Mutating a nanobody against SUVR2

The target was the inactive histone-lysine N-methyltransferase SUVR2 from Pentapetalae, possibly a single domain of it.

Target sequence: MNKKETKTRVANAFRAMKAIGISEDKVKPVLKSLLILYDKNWALIEEENYRALADAIFERDELEAAEQSKKKIVNSQTTIRKKQPRQLKSLSGR

Starting nanobody, numbered sequentially rather than by an antibody scheme: QVQLVESGGGLVQAGGSLRLSCAASGITSSIFDMGWYRQAPGKERELVAGIRMSRDRTYYADSVKGRFTISRDNAKNTVYLQMNSLKPEDTAVYYCAALDLRADPEMYWGQGTQVTVSS

All structures and binding outcomes here were computed predictions, and none was measured in an assay.

The first variant was R57V+L101G. The nanobody's Arg57, in CDR2, had formed a salt bridge with target Glu48, while Leu101, in CDR3, had rested against Ala56 and Glu59 on a target helix. The pair was predicted to be severely damaging, and the starting design remained the incumbent, the best design so far. No reliable complex emerged. Losing a charge pair and a hydrophobic side chain together could explain this, but their effects could not be separated.

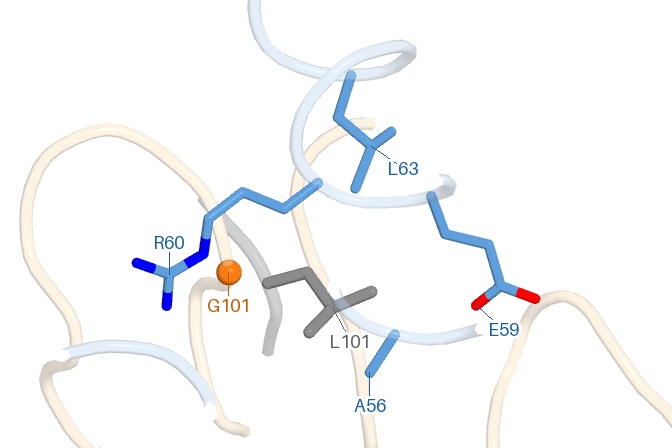
L101G near target Ala56, Glu59, Arg60 and Leu63, with the old side chain in gray, the new one in orange and target residues in blue. Throughout, dashed lines are the polar contacts of just the one model drawn; some don't hold up in repeat predictions, and the text doesn't count them.

L101T changed only the leucine lying against target Ala56 and Glu59. It ranked worse and was dropped. The threonine merely grazed those residues and the target's Arg60 and Leu63. Elsewhere, binder Ser30 lost contact with target Leu63, and binder Arg55 stopped leaning on target Arg51. A shorter, more polar side chain probably covered this stretch of helix less well than leucine.

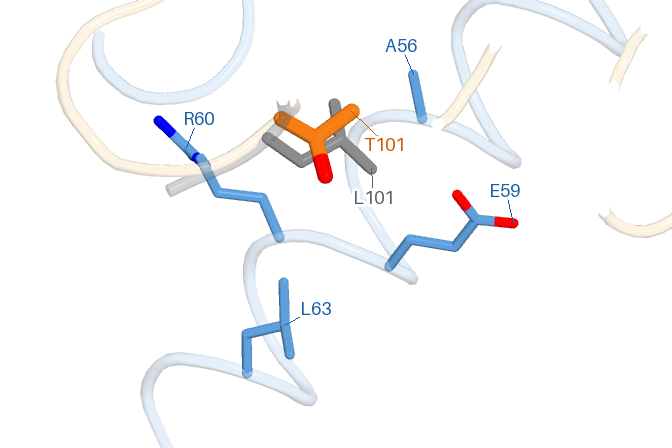
L101T with target Ala56, Glu59, Arg60 and Leu63.

S54R+L101F replaced the same leucine along with CDR2 Ser54, which had hydrogen-bonded to target Glu59. This variant was a poorer predicted binder and was not kept. Its placement on the target was too uncertain to read contacts from, leaving it unclear which of the larger side chains was responsible.

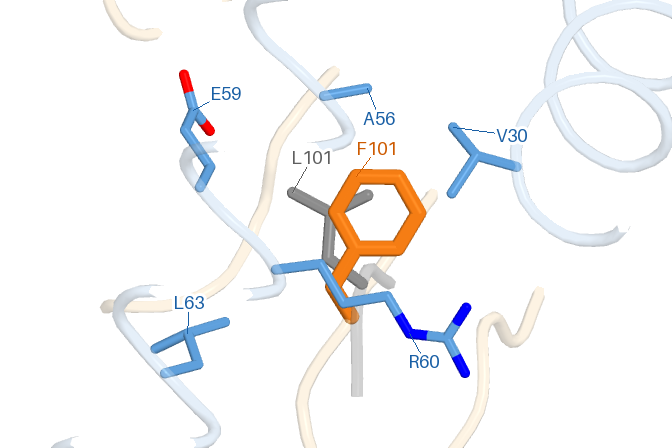
L101F with target Val30, Ala56, Glu59, Arg60 and Leu63.

In S54R+D56G, the serine bonded to target Glu59 changed together with binder Asp56, a CDR2 residue with no consistent target contact. Predicted affinity increased, and the variant became the incumbent. Arg54 lay along target Glu59 and formed salt bridges with both Glu59 and Glu62, while binder Arg52 shifted its packing from target Ala52 to Asp55. Gly56 made no lasting contact. A long cationic side chain seemed well suited to this acidic helix face, although removing the aspartate could also have eased repulsion or freed the loop, so neither mutation earned sole credit.

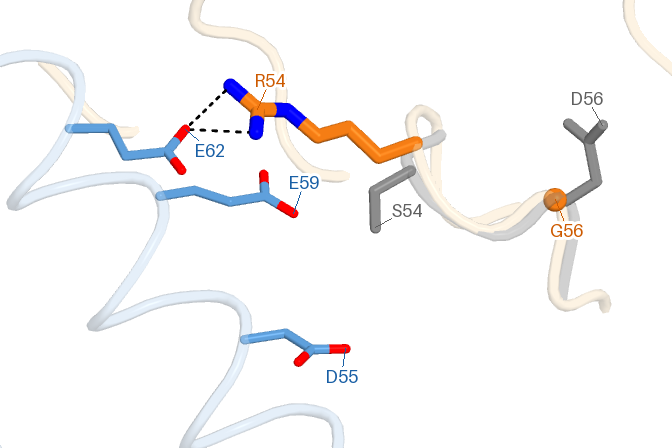
S54R+D56G with target Asp55, Glu59 and Glu62.

F32H+D33I altered neighbors in CDR1. Phe32 had nestled among the target's Leu34, Ala52, Asp55, Ala56 and Glu59, and Asp33 had touched target Leu37. The variant ranked far worse and was discarded. The complex could not be modelled with confidence. Histidine may have been too polar for the phenylalanine's site, or a β-branched isoleucine may have sat awkwardly next door.

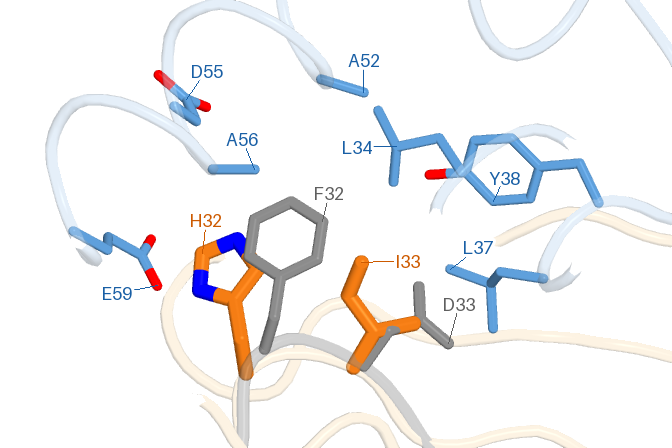
F32H+D33I laid onto the earlier design's pose, with target Leu34, Leu37, Tyr38, Ala52, Asp55, Ala56 and Glu59.

S30L enlarged a CDR1 serine that had touched target Leu63. Predicted affinity decreased, so the serine stayed. The leucine still met Leu63, but binder Phe32 lost target Ala52, and binder Arg55 lost its salt bridge to target Glu48 and its contact with Arg51. The extra bulk may have nudged the nanobody out of position while reaching no new partner.

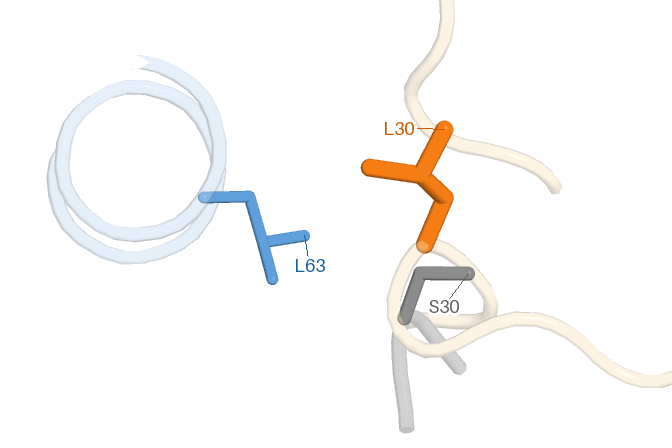
S30L with target Leu63.

F32Y+L99I added a hydroxyl to the ring seated near target Leu34 and Ala56, and changed CDR3 Leu99, which had lain against target Ser33 and Leu37. These chemically modest mutations were predicted to be highly damaging, and the incumbent stood. No dependable binding geometry was found. Either site might have required a closely matched shape.

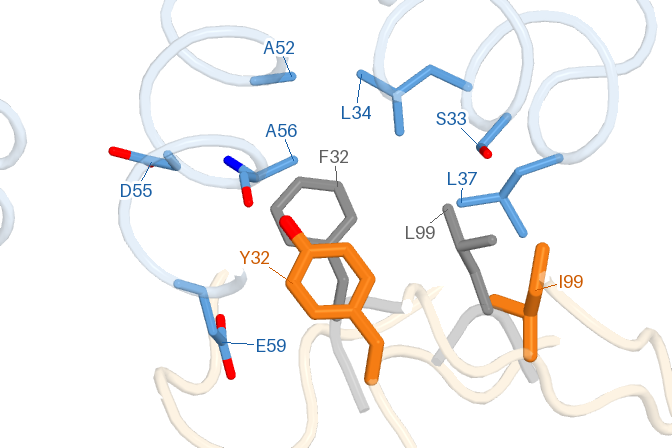
F32Y+L99I with target Ser33, Leu34, Leu37, Ala52, Asp55, Ala56 and Glu59.

Next came R55K+L101Y. In the incumbent, CDR2 Arg55 had bridged to target Glu48 and Asp55 while lying against the like-charged Arg51, and Leu101 had touched target Ala56, Glu59, Arg60 and Leu63. The variant was a much poorer predicted binder and was set aside. The nanobody settled in a different position, with Lys55 against target Glu59 and paired with Glu62, and Tyr101 against target Val30, Ala56 and Arg60. Binder Phe32 lost target Leu34 and Ala52, Ser30 lost Leu63, and Arg57 came near the positive charge of target Arg51. The new contacts apparently did not make up for unseating CDR1.

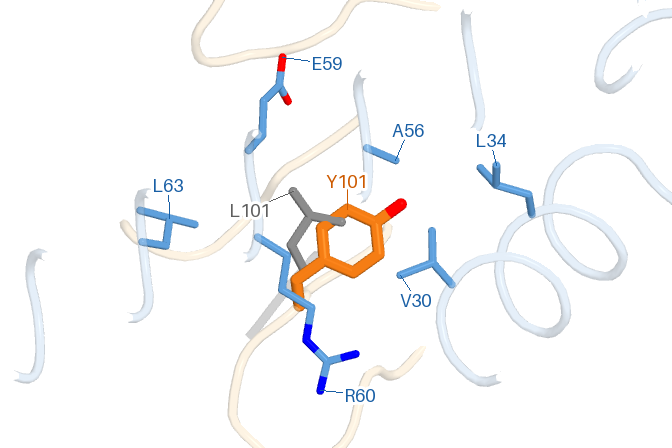
L101Y with target Val30, Leu34, Ala56, Glu59, Arg60 and Leu63.

S29W+F32Y combined a change at CDR1 Ser29, which had only brushed target Leu63, with tyrosine in the phenylalanine's site between the target helices. It ranked worse and was not carried forward. Neither new aromatic residue kept a consistent hold on the target. Binder Arg52 also lost its packing against target Asp55, and Arg55 let go of target Glu48 and Arg51, suggesting that a disturbance in CDR1 had spread to CDR2.

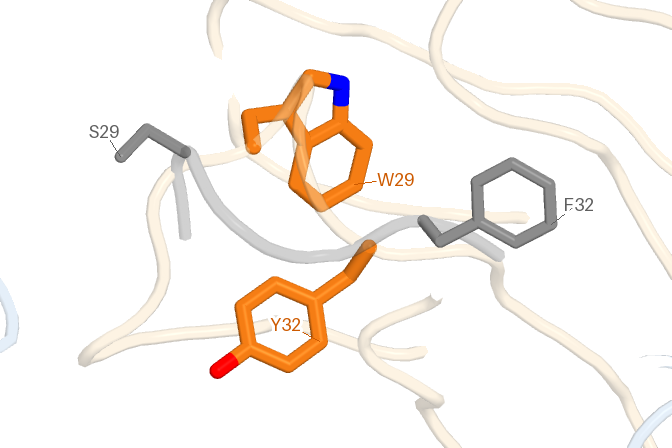
S29W+F32Y with the old binder laid onto the new pose and no target residue close enough to be drawn.

In S30N+R102F, both original binder residues had touched target Leu63, and CDR3 Arg102 had also formed a salt bridge with target Glu67. The combination was predicted to be damaging and was rejected. Asn30 only skimmed target Leu63 and Glu67, while Phe102 lay against Leu63 and Glu64 but could form no salt bridge. Binder Phe32 lost target Leu34, Ala52 and Asp55. The missing charge could have mattered, as could crowding at position 30, where leucine had also loosened Phe32.

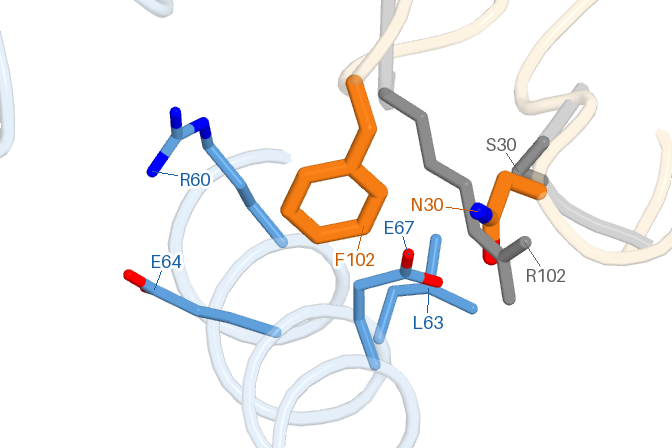
S30N+R102F with target Arg60, Leu63, Glu64 and Glu67.

R52I+R55S removed two CDR2 charges. Arg52 had lain against target Asp55 and paired with it, and Arg55 had bridged to target Glu48 and Asp55 beside Arg51. Predicted affinity fell sharply, and both arginines were retained. Ile52 made only glancing contact with target Tyr38 and Ala52, Ser55 made none that persisted, and binder Phe32 lost Ala52. Short neutral side chains were probably poor partners for this acidic patch.

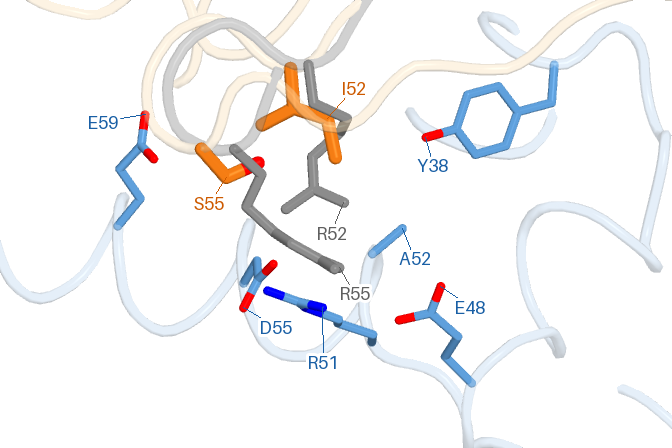
R52I+R55S with target Tyr38, Glu48, Arg51, Ala52, Asp55 and Glu59.

F32Y was then tested alone, at the ring surrounded by target Leu34, Ala52, Asp55, Ala56 and Glu59. It was a poorer predicted binder, leaving the incumbent unchanged. Tyrosine kept only Ala56 and Glu59. Binder Ser30 lost target Leu63, and Arg55 lost target Glu48 and Arg51. The hydroxyl alone was therefore costly, probably because the site lacked room or a partner for a polar group. That reading fitted the earlier variants with tyrosine or histidine here.

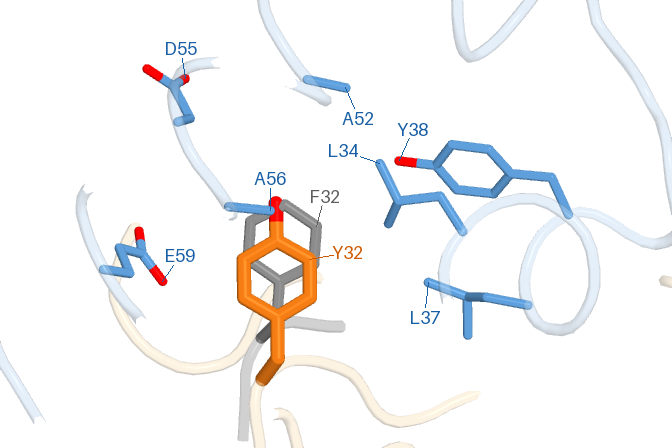
F32Y with target Leu34, Leu37, Tyr38, Ala52, Asp55, Ala56 and Glu59.

R52K+R54I changed the binder arginine paired with target Asp55 and the one paired with target Glu59 and Glu62. The variant ranked much worse and was dropped. It yielded no trustworthy model of the complex. Isoleucine could not form salt bridges, and lysine, though still positive, lacked arginine's broad hydrogen-bonding head; either might have contributed.

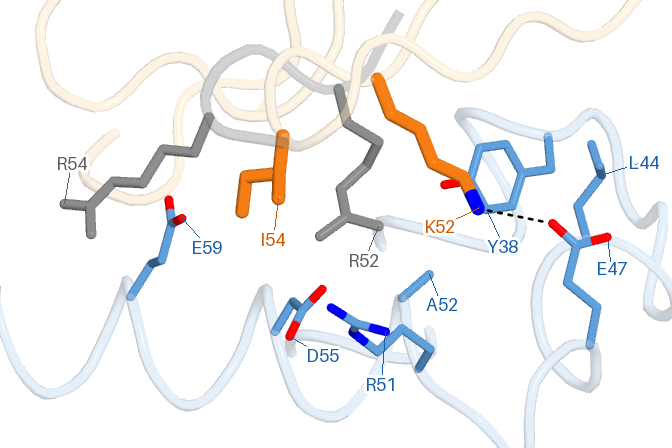
R52K+R54I with target Tyr38, Leu44, Glu47, Arg51, Ala52, Asp55 and Glu59.

L101F, on its own, replaced the leucine touching target Ala56, Glu59, Arg60 and Leu63. It was predicted to be strongly damaging, and leucine was kept. The nanobody rearranged on the target, with Phe101 moving to Ser33, Leu34 and Leu37 and making a backbone hydrogen bond to Arg60. Binder Ile31 took over target Leu63 from Ser30, Arg55 reached target Glu59 and Glu62, and Phe32 lost Leu34 and Ala52. The new ring seemed to compete for the area Phe32 had occupied. Taken with the glycine, threonine and tyrosine variants, this suggested that position 101 suited a medium-sized aliphatic side chain.

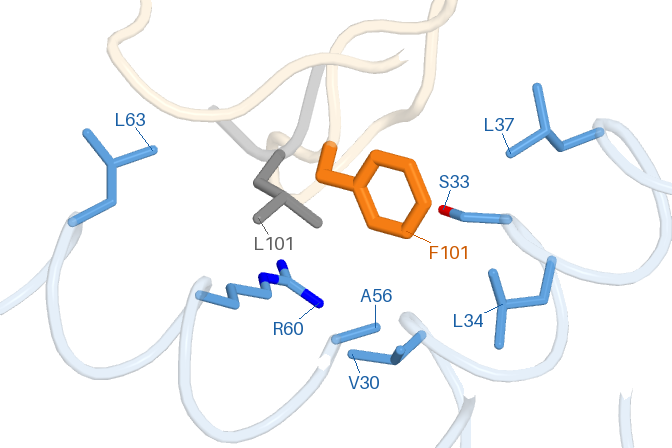
L101F with target Val30, Ser33, Leu34, Leu37, Ala56, Arg60 and Leu63.

P105L changed a CDR3 proline that had no persistent target contact in the incumbent. Predicted affinity increased greatly, making this the new incumbent. Leu105 settled against target Pro29, Val30 and Arg60, and binder Ala103 regained a backbone hydrogen bond to Arg60 seen in the starting design. Leucine probably covered a hydrophobic patch that proline had left open, and releasing the proline's backbone constraint may also have helped the loop fit.

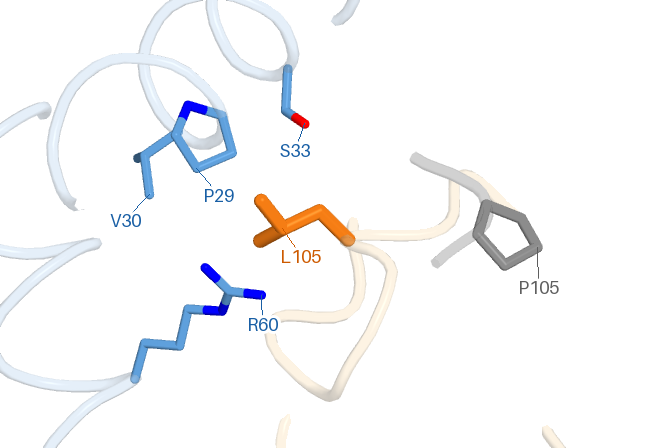
P105L with the old binder laid onto the new pose, beside target Pro29, Val30, Ser33 and Arg60.

D33L+R54A replaced the binder aspartate touching target Leu37 and the arginine bridging to target Glu59 and Glu62. It ranked far below the incumbent and was discarded. Leu33 met target Leu37 and Tyr38, framework Tyr37 gained packing against Leu37, and CDR3 Met107 reached target Ile36. However, Ala54 had no lasting contact, and framework Leu47 lost a backbone hydrogen bond to target Asp39. The added hydrophobic contacts apparently did not offset the lost salt bridges, although the leucine could itself have been unfavorable.

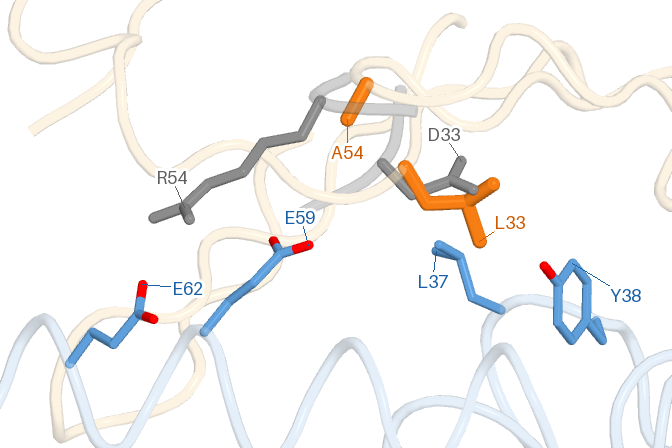
D33L+R54A with target Leu37, Tyr38, Glu59 and Glu62.

D33E+A103P lengthened the aspartate beside target Leu37 and changed the CDR3 alanine whose backbone had bonded to target Arg60. The pair was predicted to be advantageous and became the incumbent. Glu33 lay against target Leu37 and Tyr38 and hydrogen-bonded to Tyr38, while Pro103 only brushed Arg60. Binder Leu101 and Arg102 gained contact with target Leu63, though Arg102 also approached the like-charged Arg60. Leu101 lost target Ala56, and framework Leu47 lost target Asp39. Glutamate plausibly offered both reach and a hydrogen-bond acceptor, which neither isoleucine nor leucine had provided together. Proline may also have stiffened CDR3 usefully, and neither mutation was tested alone.

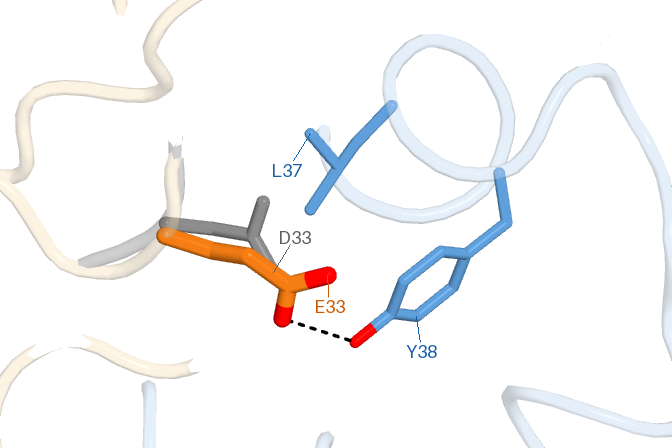
D33E with target Leu37 and Tyr38.

R57Y+M107W put aromatic residues in place of CDR2 Arg57, which had paired with target Glu47 and Glu48, and CDR3 Met107, which had touched target Leu37. The variant was a far poorer predicted binder and was not kept. Trp107 contacted target Ile36 as well as Leu37, but Tyr57 found no stable partner. Binder Arg52 and Arg54 lost their salt bridges to target Glu59, and Arg55 came away from target Arg51. As with the valine variant, removing the charge at position 57 may have loosened CDR2, although the tryptophan's share was unknown.

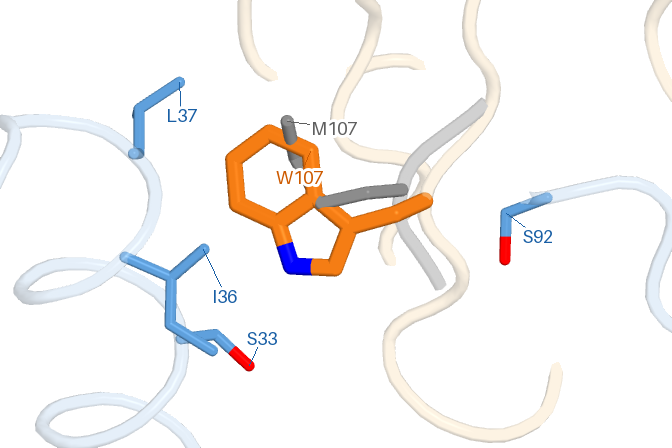
M107W with the old binder laid onto the new pose, beside target Ser33, Ile36, Leu37 and Ser92.

The best design overall carried D33E+S54R+D56G+A103P+P105L. It ranked far better than the starting nanobody, and its interface was predicted with confidence.

Final sequence: QVQLVESGGGLVQAGGSLRLSCAASGITSSIFEMGWYRQAPGKERELVAGIRMRRGRTYYADSVKGRFTISRDNAKNTVYLQMNSLKPEDTAVYYCAALDLRPDLEMYWGQGTQVTVSS

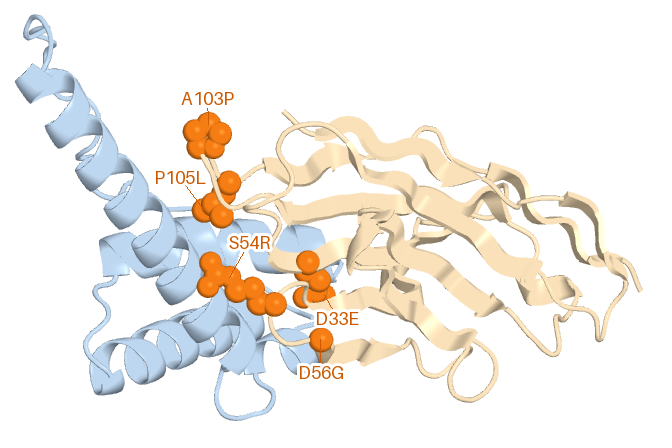
The whole final complex, with the target in pale blue, the binder in pale orange and side chains that differ from the start as orange spheres.

The predictions favored a binder that met the target's acidic surface with arginines. In CDR2, Arg52 paired with target Asp55 and Glu59, Arg54 with Glu59 and Glu62, Arg55 with Glu48, and Arg57 with Glu47 and Glu48. In CDR3, Arg102 paired with target Glu64 and Glu67. Every variant that replaced one of these ranked worse, though each also carried a second mutation.

Beside those charges, the predictions favored closely fitted hydrophobic side chains: Phe32 among target Leu34, Ala52 and Ala56, Leu101 along target Glu59, Arg60 and Leu63, and Leu105 on the patch at target Pro29 and Val30, the source of the largest predicted gain. Binder Leu99 and Met107 covered target Leu37, whose backbone bonded to framework Tyr37. Target Tyr38 was flanked by binder Leu47 and Tyr59 and hydrogen-bonded to Glu33, while a small serine at binder position 30 suited the edge by target Leu63.

The changes to avoid, by these predictions, were a polar ring at position 32, a smaller or aromatic residue at 101, added bulk at 30, and giving up CDR2 salt bridges in exchange for hydrophobic contact.